Mutating a nanobody against a single-stranded DNA-binding protein

The target is single-stranded DNA-binding protein from Enterococcus plantarum: MERGSLMNADNLVVLNGRLTKEVDLRYSQNGNAVAKFTVAVSRSRKEQDGSRKADFHNCIAFLKTAEIIADHFIKGSMIGIVGELQDNNYEKDGVKHYNKQIVVDTFGFRESRASSDN

The starting nanobody, numbered sequentially along its chain, is: QVQLVESVGGLVQPGDSLRLSCAASGPGFNRLSIAWFRQVPGKEREFVSHITPTGYIKYADSVEGRFTISRDSAKRTVYLQMNTLAPEDTAAYYCAAGPGVRLRRQPGSSEASWGQGTLVTVSS

In silico complex, binder last:
Amino acid sequence: MERGSLMNADNLVVLNGRLTKEVDLRYSQNGNAVAKFTVAVSRSRKEQDGSRKADFHNCIAFLKTAEIIADHFIKGSMIGIVGELQDNNYEKDGVKHYNKQIVVDTFGFRESRASSDN
Amino acid sequence: QVQLVESVGGLVQPGDSLRLSCAASGPGFNRLSIAWFRQVPGKEREFVSHITPTGYIKYADSVEGRFTISRDSAKRTVYLQMNTLAPEDTAAYYCAAGPGVRLRRQPGSSEASWGQGTLVTVSS
């Protein structure tokens, strides 16, 4: 796991889970990288049928972190995330959307195998 | 939509070097990764290399150490310097533009723009 020295002690999120889809890596007009992805985290409690429910967490990463995540992780990959929870509110077609996202500070590999190529 | 034009390839001997360029026109170059692929007739296109807008680079194992990709934003051009060429490098070389690193994994994406290709022949 990459070390971070400026984590926000008042707002800390740690996730370990699986990517639900391919990482959406885009570049701004200035060439700055932004990656958006969703991490599914299984709950510890089992349901009556023996399955576990999952929670889905929207994550955003920037710059070098965004590029490395997009290059090394594919749908279904295990990933560890350390970051902070932030508002992700916006208005579209006159409708206000009140959402949250996790801004990634650091990440870690949780599988022993290398990322596969297509 | 961005349009891509590859430089003229060529016929070279084993051990020679050749430099290809991929010139981009149209909007959005600063937001696009550029990749090189190659194709031998009868085979699927093979990833060669990509470079992102920030200079994040990936090479196929078969060319790493011999090929170098670079990007000149002022000229809106990406270069592939191919050193120590061998007969197995003979192929049609294509440049492609697309978002992020998706081109390497999903070259058939509708978000990809492709050049017309250029032939590189390394005599056996």
């Amino acid at each position: 796991m990459e070390r971070g020295s400026l984590m926000n002690a008042d707002n800390l999120v740690v996730l370990n889970g699986r990517l639900t889809k391919e990482v959406d890596l885009r570049y701004s007009q200035n060439g700055n990288a932004v990656a958006k992805f969703t991490v599914a985290v299984s709950r510890s409690r089992k349901e009556q049928d023996g399955s576990r429910k999952a929670d889905f967490h929207n994550c955003i990463a920037f710059l070098k972190t965004a590029e490395i995540i997009a290059d090394h992780f594919i749908k279904g990959s295990m990933i560890g995330i350390v970051g902070e929870l932030q508002d992700n509110n916006y208005e579209k077609d006159g409708v206000k959307h009140y959402n949250k996202q996790i801004v990634v500070d650091t990440f870690g590999f949780r599988e022993s195998r290398a990322s596969s190529d297509n | 939509q961005v349009q891509l034009v590859e430089s003229v390839g060529g016929l070279v001997q084993p051990g020679d070097s050749l430099r290809l360029s991929c010139a981009a026109s149209g909007p959005g170059f600063n937001r696009l990764s550029i990749a090189w692929f190659r194709q031998v007739p009868g085979k699927e296109r093979e990833f060669v290399s990509h470079i992102t807008p920030t200079g994040y680079i990936k090479y196929a194992d078969s060319v790493e150490g011999r090929f170098t990709i670079s990007r000149d934003s002022a000229k809106r051009t990406v270069y592939l310097q191919m050193n120590t060429l061998a007969p197995e490098d003979t192929a049609a070389y294509y440049c492609a533009a697309g978002p992020g690193v998706r081109l390497r994994r999903q070259p058939g994406s509708s978000e990809a723009s492709w050049g017309q290709g250029t032939l590189v022949t390394v005599s056996s």

All structures here, and all verdicts on whether a mutation strengthens, weakens or maintains binding, are computed rather than measured.

What does Pro53Ser do in the nanobody's CDR2, where the proline rests against target Tyr27? Predicted affinity is lower than for the starting design, which remains the running best. The variant cannot be placed on the target with confidence, so its contacts are unknown. Proline probably both stiffens the loop and offers the aromatic ring a nonpolar surface, and serine does neither.

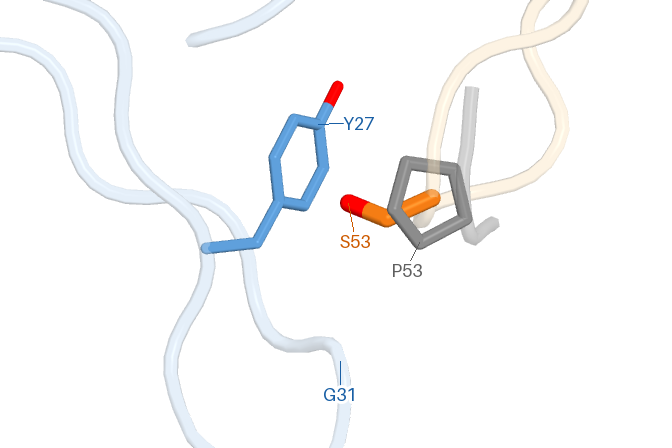
Pro53Ser, overlaid on the earlier pose near target Tyr27 and Gly31, with the old side chain gray, the new one orange and target residues blue. Each close-up shows one of several predicted models, with close polar atoms joined by dashes; a bond that most other predictions lack is treated as absent in the text.

How about Tyr56Gly, at a CDR2 tyrosine that lies against Glu67 and Asp71 of a target helix and hydrogen-bonds to Asp71? The mutation is computed to be unfavorable, and the binding geometry becomes uncertain. Glycine has no ring to cover the helix and no hydroxyl for the carboxylate, and either loss could matter.

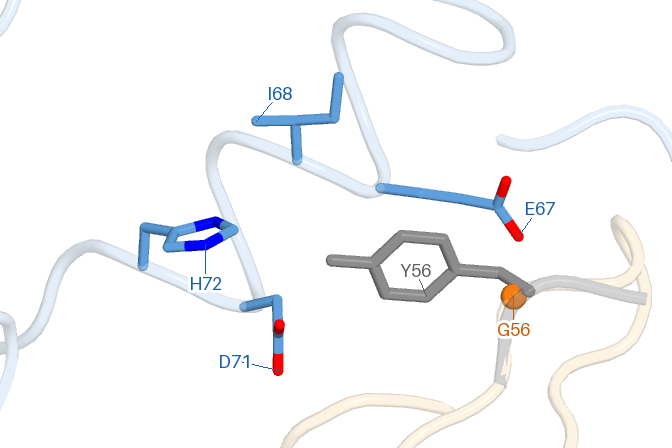
Tyr56Gly, overlaid on the earlier pose beside target Glu67, Ile68, Asp71 and His72.

The next round combines Thr54Asn/Tyr56His/Lys58Leu/Arg105Tyr. In CDR2, Thr54 touches target Tyr27 and hydrogen-bonds to Glu67, Tyr56 lies on the helix, and Lys58 grazes Asp71. In CDR3, Arg105 contacts target Ile74 and hydrogen-bonds to the backbone of Ala70 and Asp71. How does the set fare? Predicted affinity falls, with no dependable pose. Several polar contacts are at stake together, so no single mutation can be blamed.

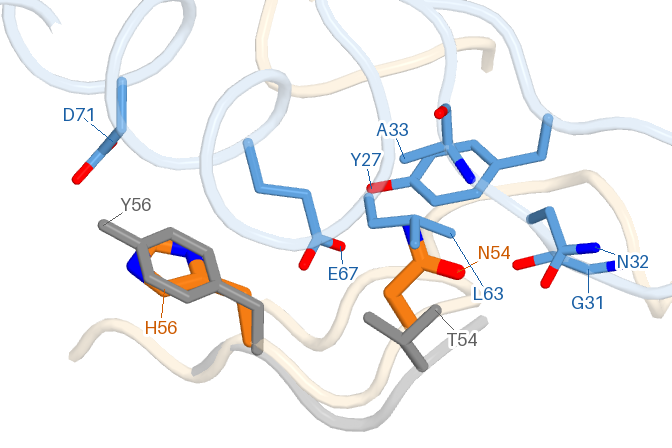
Tyr56His and Thr54Asn, overlaid on the earlier pose near target Tyr27, Glu67 and Asp71.

What about Thr54Val alone, at the threonine bridging target Tyr27 and Glu67? It is computed to be unfavorable, and the model gives no reliable complex. Valine has nearly the shape of threonine but a methyl in place of the hydroxyl, which suggests that the hydrogen bond to Glu67 matters.

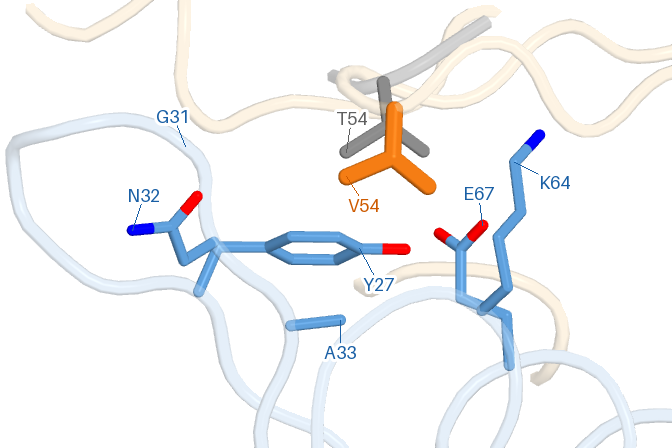
Thr54Val, with target Tyr27, Lys64 and Glu67 among its neighbors.

CDR3's Gly100 makes only glancing contact with target Leu25 and Tyr27. What follows from Gly100Met? Predicted affinity is about the same, and the glycine stays. Methionine settles against Leu25, and the nanobody's Arg102 is no longer close to the like-charged target Arg26. Both sound helpful, so the contacts do not explain the lack of gain.

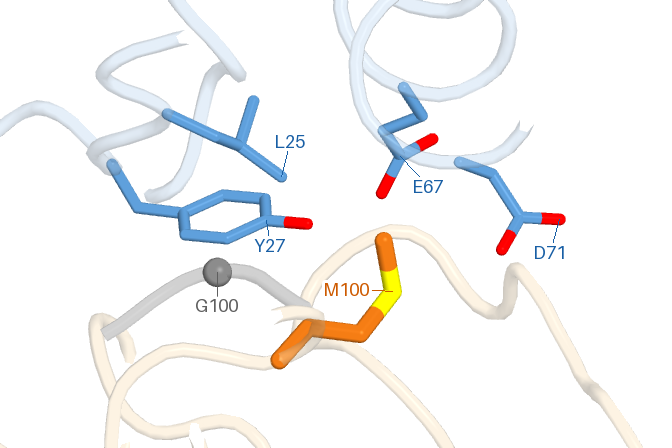
Gly100Met, shown with target Leu25, Tyr27, Glu67 and Asp71.

Next door, Val101 sits against target Ala70. What does Val101Pro bring? The mutation is computed to be neutral and is not kept. Proline reaches target Leu25 and Asp71 as well as Ala70. This largely nonpolar spot seems to accept either compact hydrocarbon side chain.

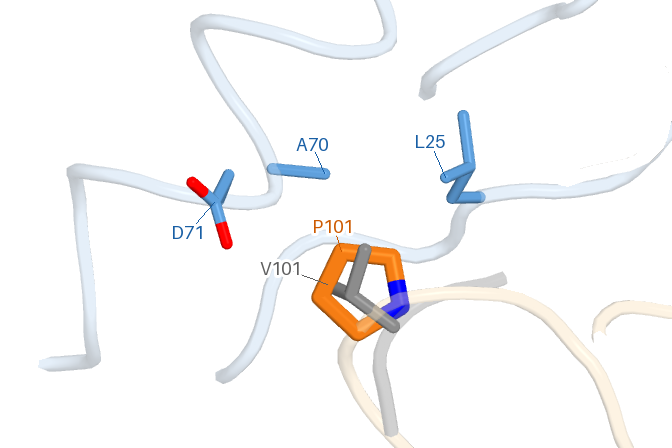
Val101Pro beside target Leu25, Ala70 and Asp71.

Back in CDR2, what happens with Thr54Ile, again at the residue touching target Tyr27 and bonded to Glu67? Predicted affinity is lower, and no trustworthy pose emerges. Like valine, isoleucine cannot donate a side-chain hydrogen bond to the glutamate, and extra hydrocarbon apparently does not compensate.

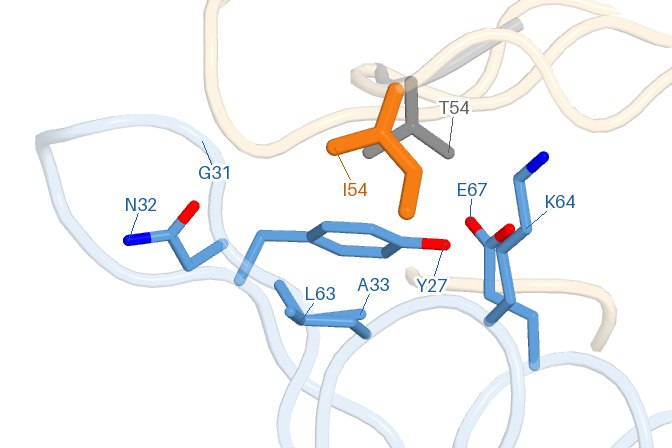
Thr54Ile, with target Tyr27, Leu63, Lys64 and Glu67 nearby.

Pro99 in CDR3 leans on target Arg26. How does Pro99Ala compare? Predicted affinity is essentially unchanged, so the starting design is still the running best. Alanine only brushes target Leu25, and the nanobody's Arg102 again loses its proximity to Arg26. The proline's contact seems to contribute little.

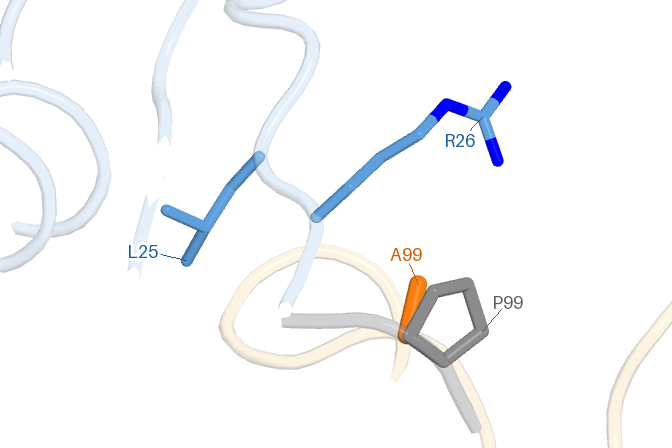
Pro99Ala next to target Leu25 and Arg26.

Now take His50Tyr/Thr52Ser/Arg102Glu/Arg104Glu. In CDR2, His50 skims target Asp71, while Thr52 touches Tyr27 and hydrogen-bonds to Glu67. In CDR3, Arg102 forms a salt bridge with target Asp24 close to Arg26, and Arg104 engages Asp71 through both its carboxylate and its backbone. What is the result? The combination is computed to be unfavorable, and its placement is unresolved. Glutamates facing aspartates would plausibly repel, although this round cannot separate that from the CDR2 mutations.

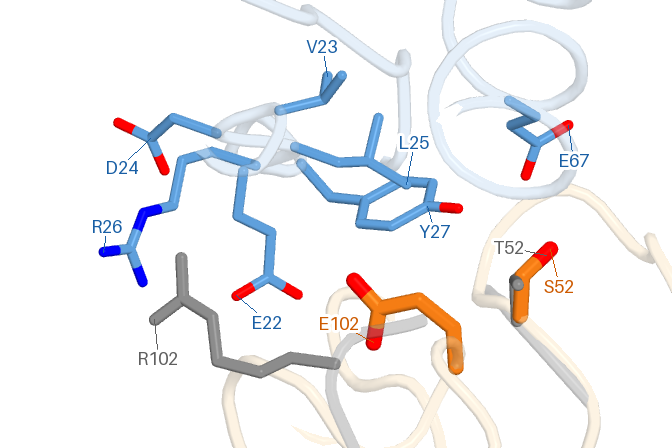
Arg102Glu and Thr52Ser, overlaid on the earlier pose near target Asp24, Arg26, Tyr27 and Glu67.

In CDR1, Arg31 runs along target Tyr27, Ser28 and Gln29, hydrogen-bonding to the glutamine. What does Arg31Phe do there? Predicted affinity drops, and the model settles on no convincing arrangement. A broad, rigid ring may fit this stretch less well than an aliphatic chain.

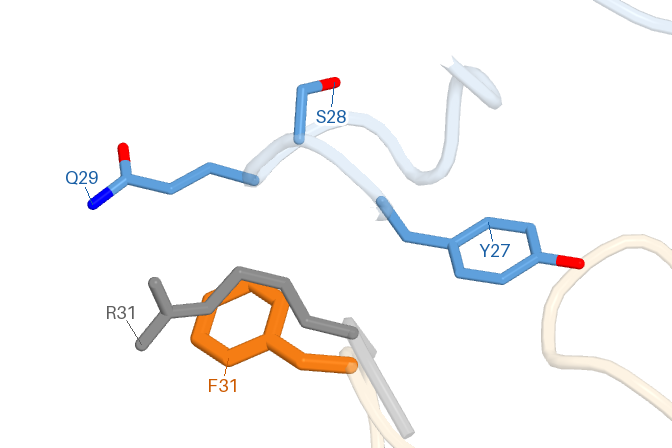
Arg31Phe alongside target Tyr27, Ser28 and Gln29.

What of Thr54Ser, once more at the contact with target Tyr27 and Glu67? This is computed to be favorable and becomes the running best. Serine keeps the hydrogen bond to Glu67 while giving up the packing on Tyr27, and the nanobody's Arg102 gains a salt bridge with target Glu22. Taken with valine and isoleucine, this suggests that the site values a hydroxyl on a small side chain more than nonpolar bulk.

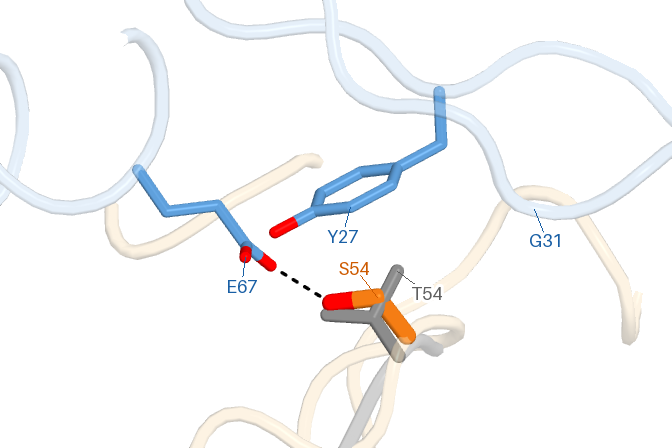
Thr54Ser, shown with target Tyr27, Gly31 and Glu67.

On this new background, Arg104 still has its salt bridge and backbone hydrogen bond to target Asp71. What does Arg104Lys change? Predicted affinity holds roughly level, and the arginine is retained. Lysine leaves Asp71 and only skims target Asp117. Elsewhere, the nanobody's Arg102 gains contacts with target Glu22 and the Val23 backbone, while its Arg31 and Thr52 lose hydrogen bonds to Gln29 and Tyr27, respectively. Gains and losses may cancel, but the salt bridge at 104 looks dispensable.

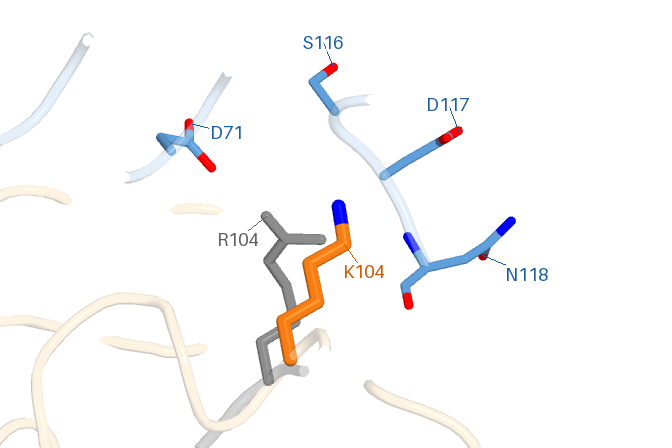
Arg104Lys, shown with target Asp71, Ser116, Asp117 and Asn118.

Consider Ser54Tyr/Tyr56Asn/Arg102Tyr/Arg104Tyr, at residues that all engage target acids: Ser54 with Glu67, Tyr56 with Glu67 and Asp71, Arg102 with Glu22, and Arg104 with Asp71. Which way does it go? Predicted affinity is far lower, with no credible pose. Crowding at 54, loss of the ring at 56 and removal of positive charge could each contribute.

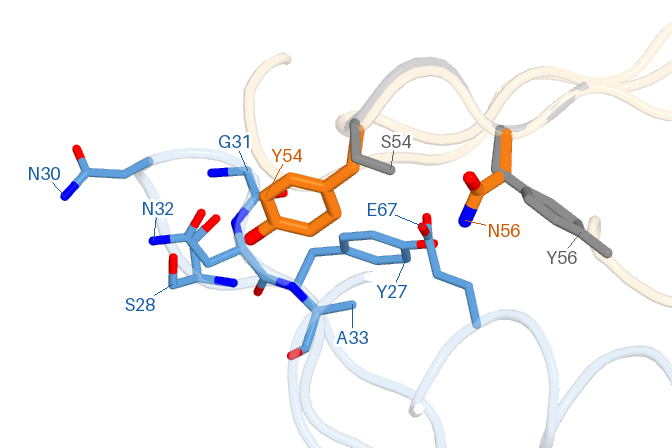
Ser54Tyr and Tyr56Asn, overlaid on the earlier pose near target Tyr27, Gly31 and Glu67.

Another round brings Asn30Lys/Arg31Ile/Pro99Glu/Val101Leu. In CDR1, Asn30 touches target Gln29, and Arg31 lies along Tyr27 and Ser28 with a hydrogen bond to Gln29. In CDR3, Pro99 now only grazes target Arg26, and Val101 meets Ala70 and Asp71. How do these four fare? The set is computed to be strongly favorable and takes over as the running best.

Glu99 forms a salt bridge with target Arg26, and Leu101 extends to Leu25 while keeping Ala70 and Asp71. Ile31 covers target Tyr27, Ser28 and Gln29 without the old hydrogen bond, and Lys30 makes only light contact. The nanobody's Arg102 loses its salt bridge with Glu22, and its Arg105 no longer packs against Asp71. Charge pairing and better nonpolar fit are plausible causes of the gain, but none of the mutations was tested alone.

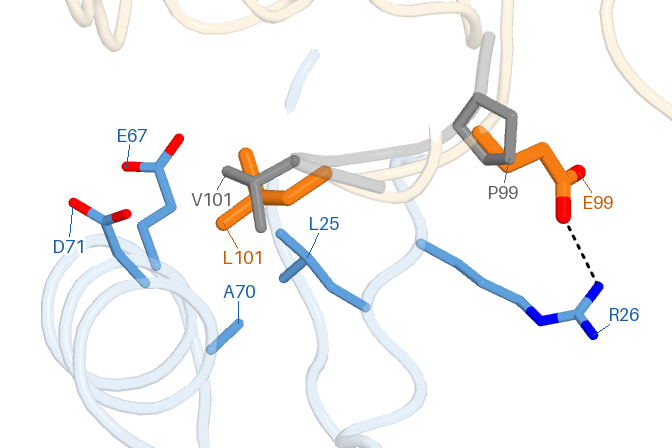
Val101Leu and Pro99Glu, shown with target Leu25, Arg26, Ala70 and Asp71.

And Arg105Lys, where the arginine touches target Ile74 and hydrogen-bonds to the backbone of Ala70 and Asp71? Predicted affinity is higher, and the mutation is carried forward. Lysine keeps those backbone bonds, adds one to Phe73, and packs against Asp71 instead of Ile74. Its compact ammonium group probably suits the carbonyl oxygens clustered at the helix's end.

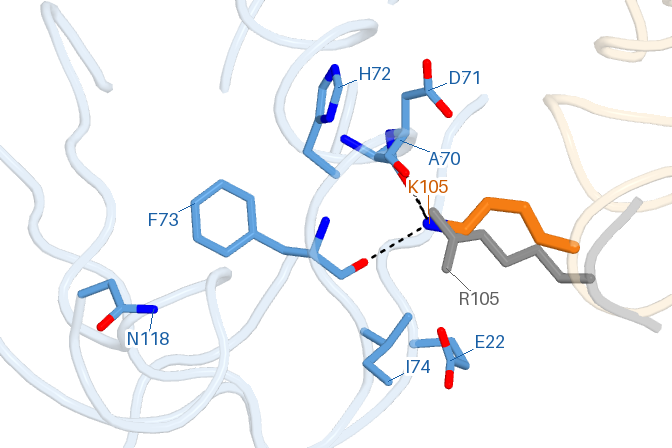
Arg105Lys near target Ala70, Asp71, Phe73 and Ile74.

The best design overall carries Asn30Lys/Arg31Ile/Thr54Ser/Pro99Glu/Val101Leu/Arg105Lys, with a confidently modelled interface and a predicted affinity far above that of the start. Its sequence is: QVQLVESVGGLVQPGDSLRLSCAASGPGFKILSIAWFRQVPGKEREFVSHITPSGYIKYADSVEGRFTISRDSAKRTVYLQMNTLAPEDTAAYYCAAGEGLRLRKQPGSSEASWGQGTLVTVSS

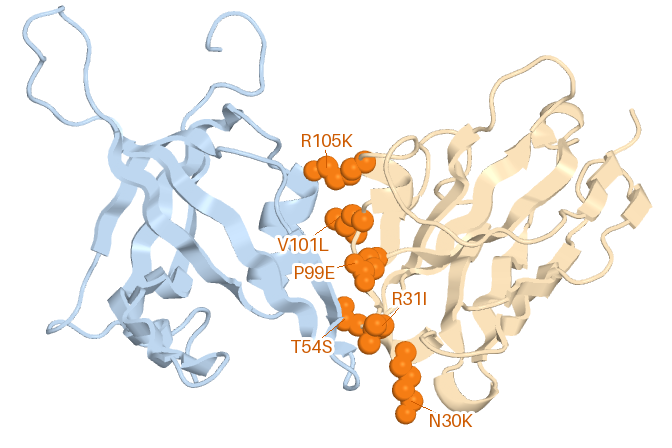
The whole final complex, with the target pale blue, the nanobody pale orange and side chains that differ from the start as orange spheres.

So what does this target want from a binder? Along the target strand around Tyr27, the predictions favor Pro53, with Thr52 and the aliphatic Ile31 alongside. Facing the helix's Glu67 and Asp71, they favor a small hydroxyl side chain at 54, serine over threonine, and tyrosine at 56. At the end of that helix, they favor Lys105 bonding to the backbone.

The best design also pairs Glu99 with target Arg26 and sets Leu101 between Leu25 and Ala70, although these, like Ile31, are supported only as part of a group. Its Arg102 and Arg104 pair with target Asp24 and Asp71, and lysine is tolerated at 104. The predictions argue against phenylalanine at 31, serine at 53, purely nonpolar side chains at 54 and stripping the side chain from 56. More tentatively, they discourage removing the positive charges at 102 and 104 together.